Client: The site on the ribosomal N-acetyltransferase YdaF from Jeotgalicoccus mixes aromatic and aliphatic side chains with acidic and polar ones. How can a binder cover the oily parts without leaving polar groups stranded? My starting point is a 63-residue minibinder.

Target: MPYKIEVREDLTMREIEVHEYKTLHNLVTINKAYLAEFLPWANFETEPQDYIETLEEWKRSNGESSMMTLGIYYEDHLVGLCGFNTINRMNKSADIGYWLAESHTGKGIMTDCVKSLIKYGYHVLGLNRIAIIVDVENTASIKIPERLGFVREVKMKEYFYRNKGFYDGFMYRMTRLEWDALKK

Starting binder: SYYFTSFFGATKKFRREIALEFVEELGIEGIKKRGAAAIDFALVALKNVDDEESERIKSLLSQ

Backbone model:
Amino acid sequence: MPYKIEVREDLTMREIEVHEYKTLHNLVTINKAYLAEFLPWANFETEPQDYIETLEEWKRSNGESSMMTLGIYYEDHLVGLCGFNTINRMNKSADIGYWLAESHTGKGIMTDCVKSLIKYGYHVLGLNRIAIIVDVENTASIKIPERLGFVREVKMKEYFYRNKGFYDGFMYRMTRLEWDALKK
Amino acid sequence: SYYFTSFFGATKKFRREIALEFVEELGIEGIKKRGAAAIDFALVALKNVDDEESERIKSLLSQ
């Protein structure tokens, strides 16, 4: 059960409880225009109840260590998500996904959360390689791996499907040895 | 995890609808022609999506 990562005072990542489904739905709803440029699901019309089964799915996936989806809680308020999209236990690798409410951007919150998740991945999950894959046009998201010293490994042609079209992505990588060398 | 990053935070309902759209736009044969990454996108979107149509699509893409 429950993954909880203390990032710093007033900033925690933890599993979102199923009873918080209305809070999560509301957060997505009030941020939909901001998120939808690169996360098309944000514009998809949902009812709060759609998040009940989704949160149950995330809880199950977290327990199986096949994915890890955590809520970001700043000053005890849910403000975003951070986690591992897919954990490959055989290859000891994973890739990170994240988003943050517009009102909380520009405060170092996401960088701190991703850094803590990387530490968790290497030290608790025993990962060897962590990737961040970002749309080439998503300059805000690109800043996260660049600030953290990830290496842009490859441009992935037509990696993202959205708006009935295909768009390129950048794969940013970090290995455990590279992370240790940065002494972060 | 090829196409997964765009699904981070997505509901199961959305993943179903985008997979059905993908099949409508490309067709099963079109998806197969694009290769393993496109097949994986659809199969990953439909993970734990168990209605009859979704199961049929997963079966066809796994052939």

Consultant: We can compare each candidate with the parent sequence, meaning the best design so far. All structures and binding effects here come from computation, and none is an experimental finding. Swaps always refer to the binder.

Client: Does I18L+A37I gain or lose affinity?

Consultant: Neither; predicted affinity is about unchanged, so the parent sequence stays. In the binder's first helix, leucine rests against target Y161 just as its isomer does. Position 37, in the third helix, makes no lasting contact either way.

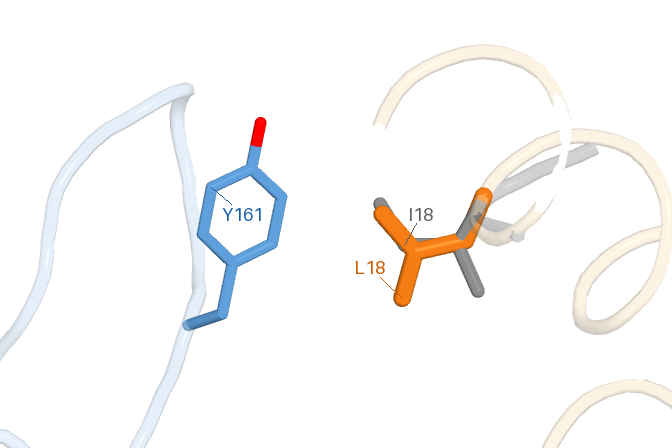
I18L beside target Y161, with the old side chain gray, the new one orange and target residues blue. Only one of the repeated predictions is pictured each time, with dashes for its possible hydrogen bonds; the text counts only contacts that most of the models share.

Client: How would you classify Y3S+F4T+R34E?

Consultant: Neutral in the prediction, and not adopted. In the binder's opening loop, S3 touches target Y159 and F160 but loses a backbone hydrogen bond, while T4 gives up only glancing contacts. In the second helix, R34E removes a salt bridge to target E158 and contact with F166. These links seem dispensable in this combination.

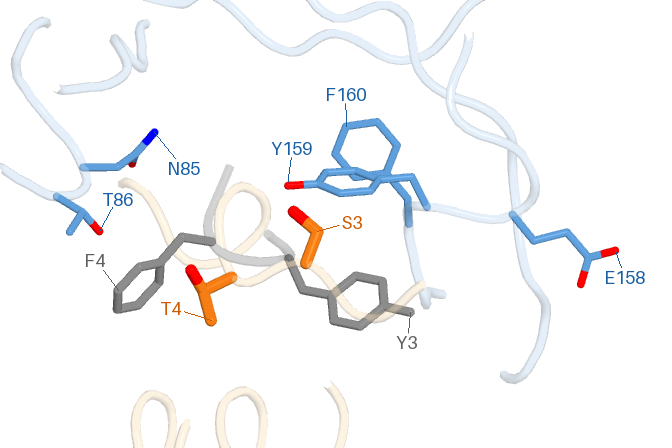
Y3S and F4T with target N85, T86, Y159 and F160.

Client: Does F8V+A10I+F14K make it bind better?

Consultant: No, it is predicted to bind far worse, with no reliable placement on the target. In the parent sequence, loop residue F8 sits in a pocket including target T69, L81, C82 and Y98. Binder A10 and F14 lie against target W41. Shrinking one ring and replacing another with a charge could undermine both patches, but the swaps cannot be judged separately.

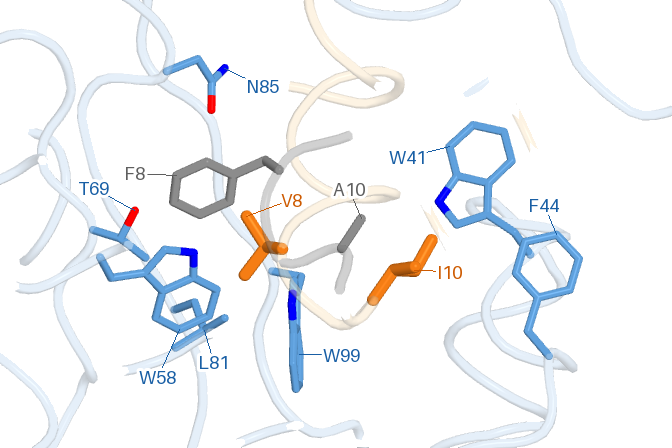
F8V and A10I with target W41, F44, T69 and L81.

Client: If I introduce Y2E+Y3R+F8W, does binding go down?

Consultant: Yes, predicted binding drops. Binder W8 keeps the pocket contacts and adds target F84, but the charged replacements at 2 and 3 lose the tyrosines' hold on target M156 and Y159. Either that loss or the indole's bulk could be responsible.

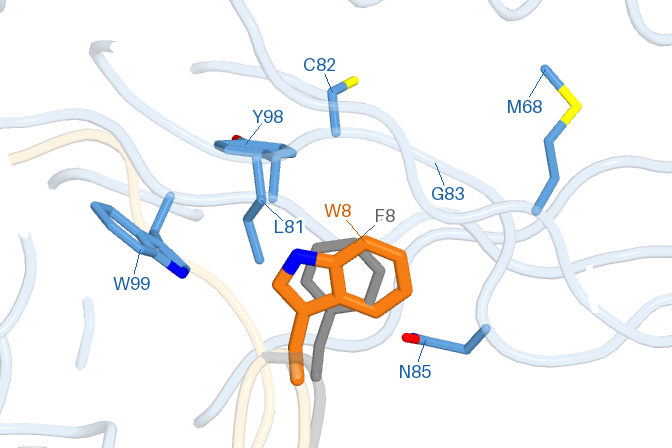
F8W among target L81, C82, G83, N85 and Y98.

Client: Does K13W+L26I hurt binding?

Consultant: Yes, it is expected to hurt. In the first helix, tryptophan still touches target F44 and D50 but cannot reproduce lysine's salt bridge to D50. That may outweigh closer contact between binder I26 and target F166, and a new bridge from binder K12 to target E53.

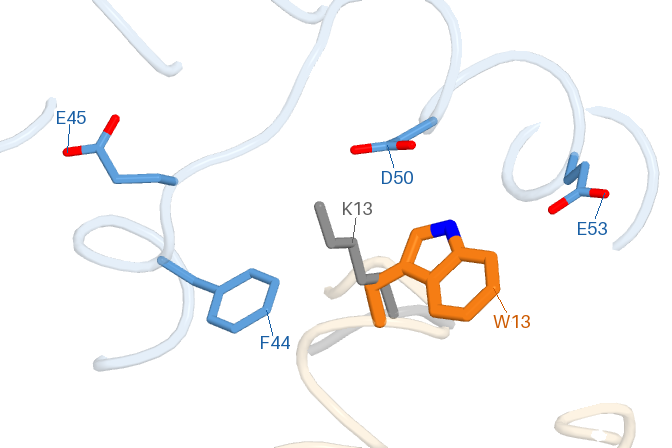
K13W near target F44, E45, D50 and E53.

Client: I need something at least as good as the parent sequence. Does F8L+K12L clear that bar?

Consultant: Yes, it is predicted to match it, though without replacing it. Binder L8 keeps much of the pocket, its backbone hydrogen bond moving from target W41 to W99. K12L removes a positive charge near target R60 and adds contact with T54 and E57. The pocket apparently accepts a nonaromatic occupant.

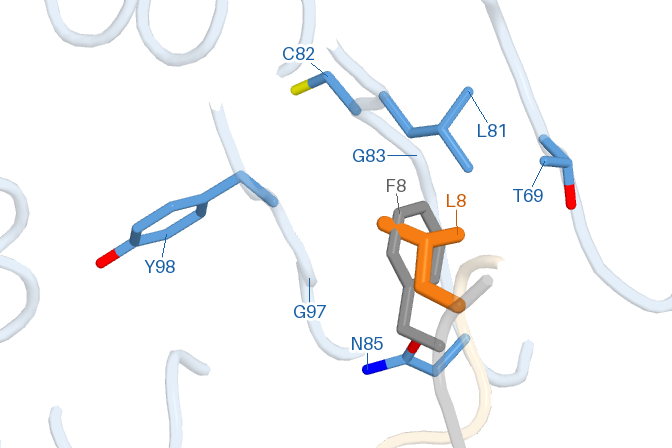
F8L among target T69, L81, C82, G97 and Y98.

Client: Tell me whether Y2F+Y3F gains or loses affinity.

Consultant: Neither; computed affinity holds, and the parent sequence stands. Both phenylalanines keep their backbone hydrogen bonds to target Y159, although some side-chain contact goes. The tyrosine hydroxyls appear to contribute little.

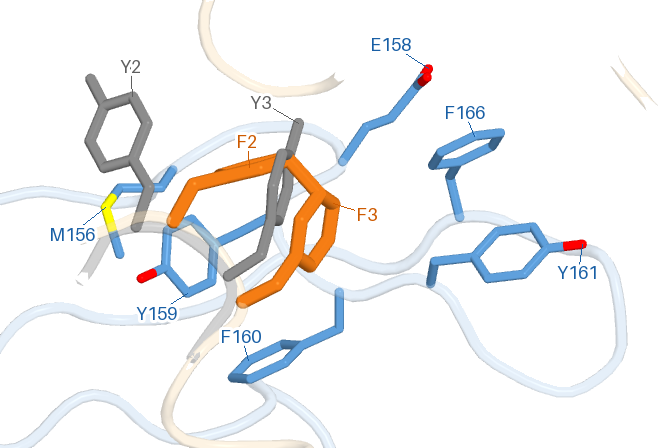
Y2F and Y3F near target M156, Y159 and F160.

Client: Is R15Q+R34M affinity-enhancing, affinity-reducing or neutral?

Consultant: Strongly affinity-reducing in the prediction, with no dependable bound arrangement. The original arginines pair with target E57 and E158, and uncharged replacements cannot form those salt bridges. Since an earlier candidate tolerates losing R34, suspicion falls on R15Q or on the double loss.

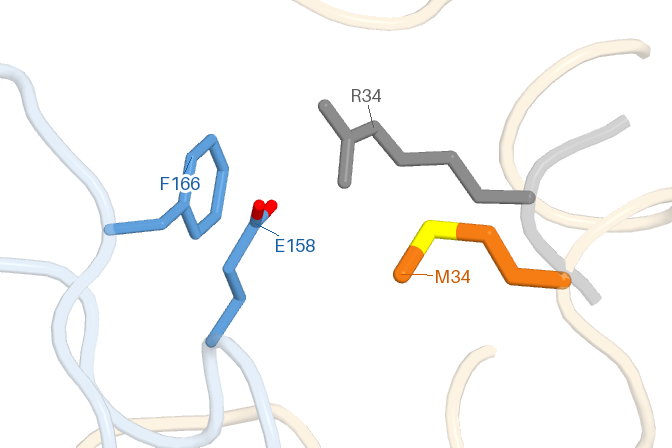
R34M beside target E158 and F166.

Client: Does F4E+F8M+E25N improve binding?

Consultant: Yes, predicted binding goes up, and this becomes the parent sequence. Binder M8 lies against target L81, C82, G83 and G97, with a backbone hydrogen bond to W99 instead of W41. Its flexibility may help the loop settle, as binder G9 now bonds to target Y51. E25N trades a salt bridge with target K164 for a hydrogen bond to Y161, while position 4 stays peripheral. The credit belongs to the combination.

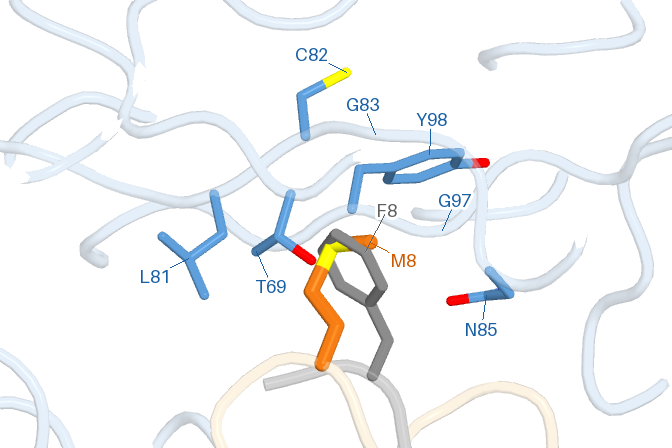
F8M among target L81, C82, G83 and G97.

Client: So if I add T5N+M8V+F14K, does binding go down?

Consultant: Yes, modelled binding falls. The binder shifts, with N5 hydrogen-bonding to target N85 and I133, and K14 to target Y51. However, valine no longer reaches target C82 or G83, and binder G9 loses its bond to Y51. Both candidates pairing V8 with K14 fare badly, suggesting an underfilled pocket, a costly charge among aromatic rings, or both.

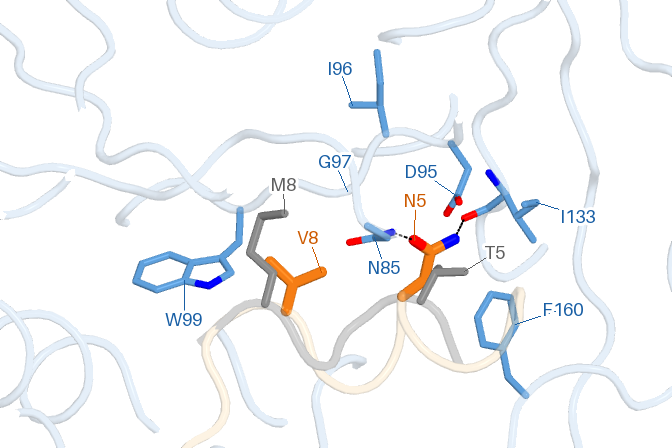
M8V and T5N with target N85, G97, W99 and I133.

Client: Does Y3A+F14M hurt?

Consultant: No, it is predicted to help, and becomes the parent sequence. Binder M14 keeps target W41 and F44 and exchanges P40 for T46. Binder I18 picks up P40, and T11 gains a hydrogen bond to target T46. This rearrangement may more than repay the weaker contact of A3 with target Y159 and the loss of binder K13's bridge to target D50.

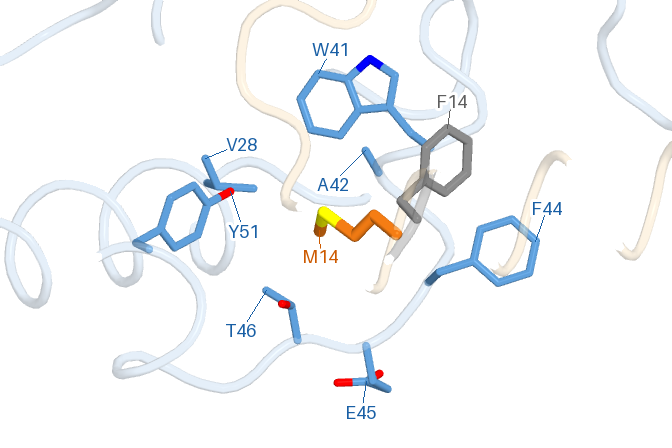
F14M beside target W41, F44, T46 and Y51.

Client: Is K13E+R15W+F22M at least as good as that parent sequence?

Consultant: No, it is predicted to fall far short. Binder M22 preserves the ring's contacts with target Y161 and F166, but R15W removes the bridge to target E57, and neither W15 nor E13 engages steadily. Binder S6 and T11 also lose hydrogen bonds. Stripping positive charge from a helix facing acidic residues is a plausible cause.

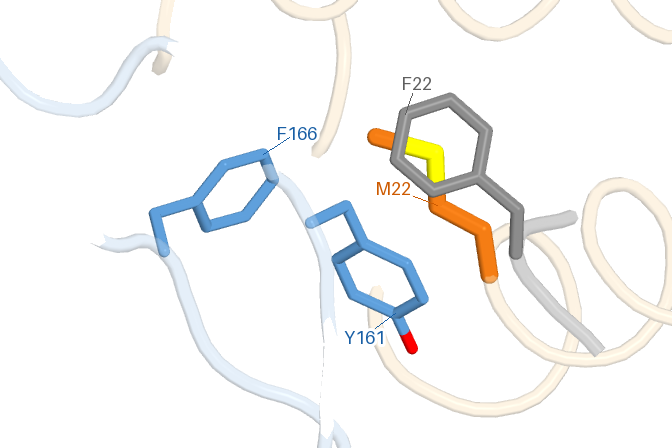
F22M beside target Y161 and F166.

Client: Does A3Y+M8F+E55K gain or lose affinity?

Consultant: It loses predicted affinity. Binder Y3 regains target Y159 and F8 touches more of the pocket, yet binder S6, G9 and T11 lose hydrogen bonds to target W41, Y51 and T46. Position 55, in the fourth helix, stays off the interface. The restored rings may impose a less favorable path on the loop.

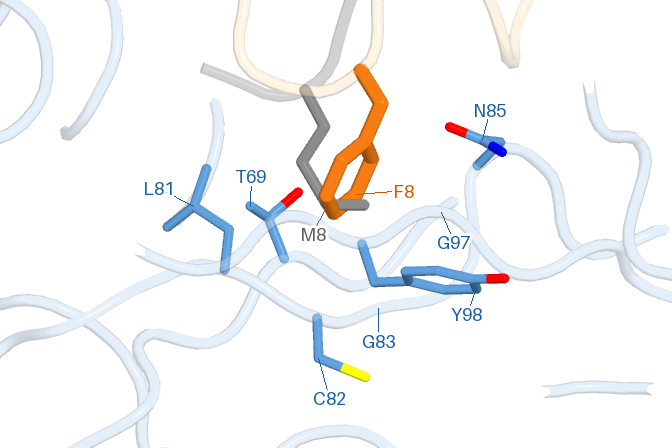
M8F among target T69, L81, N85 and Y98.

Client: How do you classify E4N+E21N+L26R?

Consultant: Affinity-reducing, as modelled. Binder N4 goes from the periphery to bonding with the target backbone at I96, Y98 and I133, and R26 bonds to that of K164. But the shorter N21 loses glutamate's links to target Y161 and K164, and binder T11 and N25 lose hydrogen bonds too. New polar contacts must repay the cost of shedding water, and these may not.

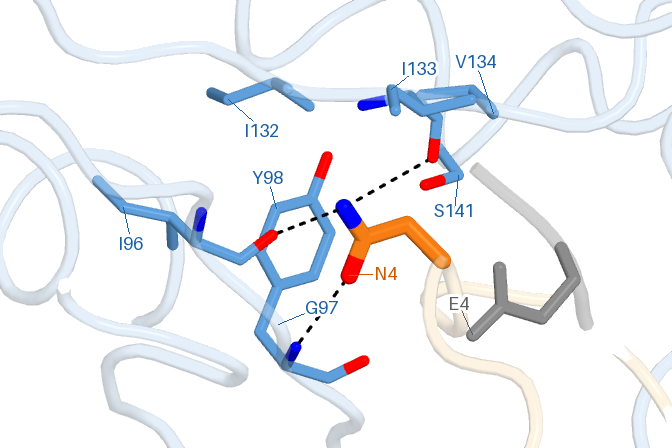
E4N with target I96, Y98 and I133, the old binder overlaid on the new pose.

Client: Does Y2P+N48D bind better?

Consultant: No, expected binding stays about the same, so neither swap is kept. Position 2 only grazes the target before and after. Binder loop residue 48 trades a hydrogen bond to target E57 for a like charge beside it, and the contacts do not explain why that is tolerated.

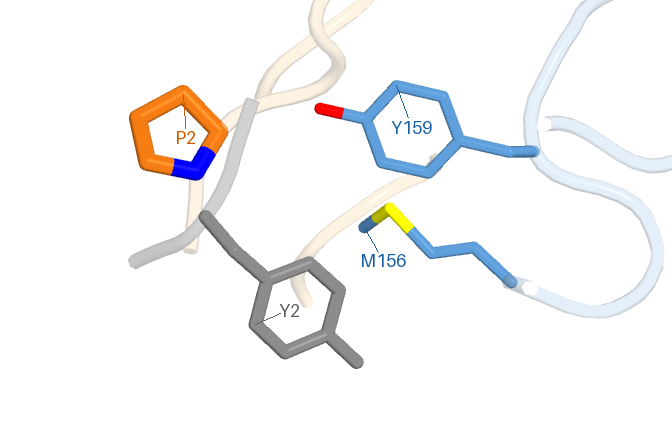
Y2P near target M156 and Y159.

Client: With E17D+E21N+L26G, does binding go down?

Consultant: Yes, predicted binding drops sharply. Binder D17 still meets target F44, but N21 loses target Y161 and K164, and glycine has no side chain to cover target F166. Binder T11 also leaves target T46. Trimming this helix face probably removes too much support.

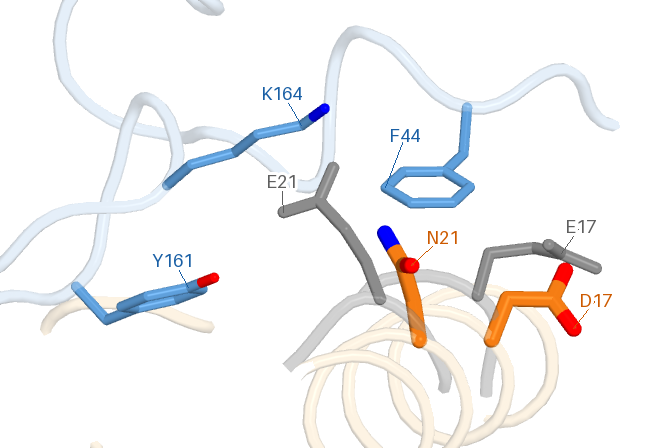
E21N and E17D with target F44, Y161 and K164.

Client: Does E4D+I18A+F41W do any harm?

Consultant: No, computed binding is essentially unchanged, and the parent sequence stays. Binder A18 keeps target F44 but loses P40 and Y161, and binder E21 loses its hydrogen bond. Position 4 remains marginal. The new tryptophan in the third helix meets target Y161 as phenylalanine does; whether it compensates is unclear.

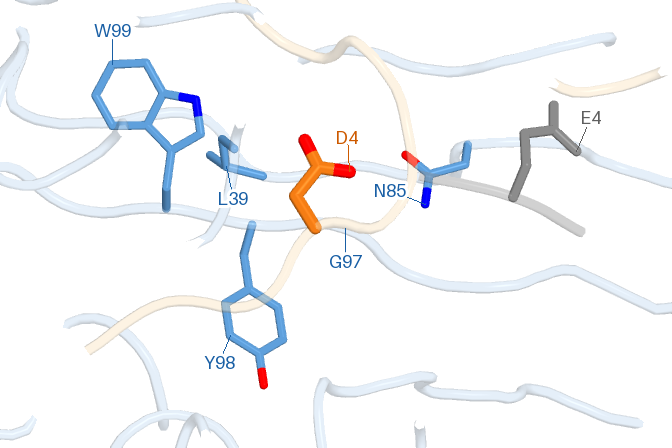
E4D near target N85, G97 and Y98, the old binder overlaid on the new pose.

Client: Does E17D+I18L+A37I at least match the parent sequence?

Consultant: Yes, it is predicted to surpass it, and is carried forward. Binder L18 adds target W41 to P40, F44 and Y161. D17 retains target F44, I37 now brushes target Y159, and binder K13 bonds to the backbone of target E45. I18L+A37I is neutral in the starting binder, so the gain may depend on D17 or on intervening changes such as M14.

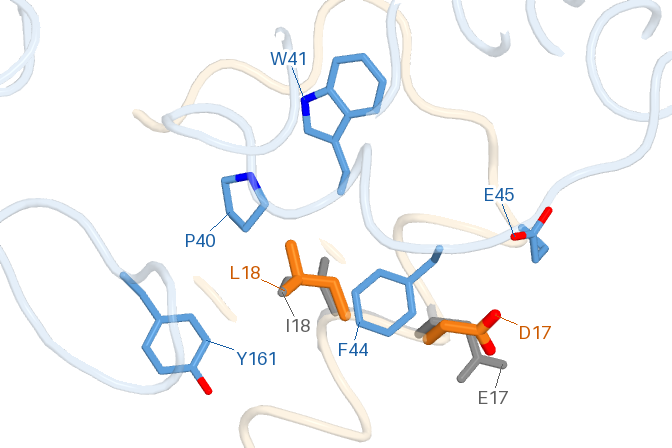
I18L and E17D with target P40, W41, F44 and Y161.

Client: Which design is best overall?

Consultant: That one, carrying Y3A+F4E+F8M+F14M+E17D+I18L+E25N+A37I. It is predicted to bind far better than the start, with a confidently modelled interface.

Final binder: SYAETSFMGATKKMRRDLALEFVENLGIEGIKKRGAIAIDFALVALKNVDDEESERIKSLLSQ

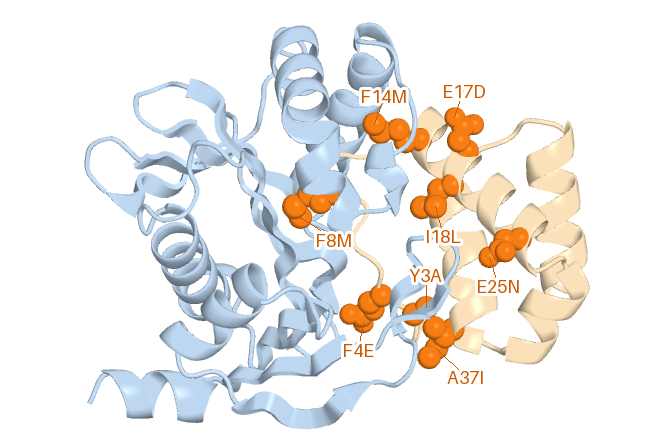
The whole final complex, with the target pale blue, the binder pale orange and side chains that differ from the start as orange spheres.

Client: What does this target want from a binder?

Consultant: The predictions favor a flexible hydrophobic side chain at binder position 8, in the pocket around target L81 and C82. Methionine features in the best designs, and leucine and phenylalanine are workable. Around it, binder S6, G9 and T11 secure the loop with hydrogen bonds. Along the first helix, they favor nonpolar M14 and L18 against target W41 and F44, F22 and L26 against target F166, and polar E21 and N25 bonding to target Y161. Positive charge near the start of that helix appears to suit the acidic surface opposite.

Because the swaps come in groups, the warnings are inferences. The predictions disfavor combining valine at 8 with lysine at 14, and shortening E21 while giving up L26. Both candidates that replace R15 fare far worse, although its salt bridge is absent from the final contacts. Above all, they discourage adding contacts at the expense of the loop's hydrogen bonds and the helix's grip on the target's aromatic rings.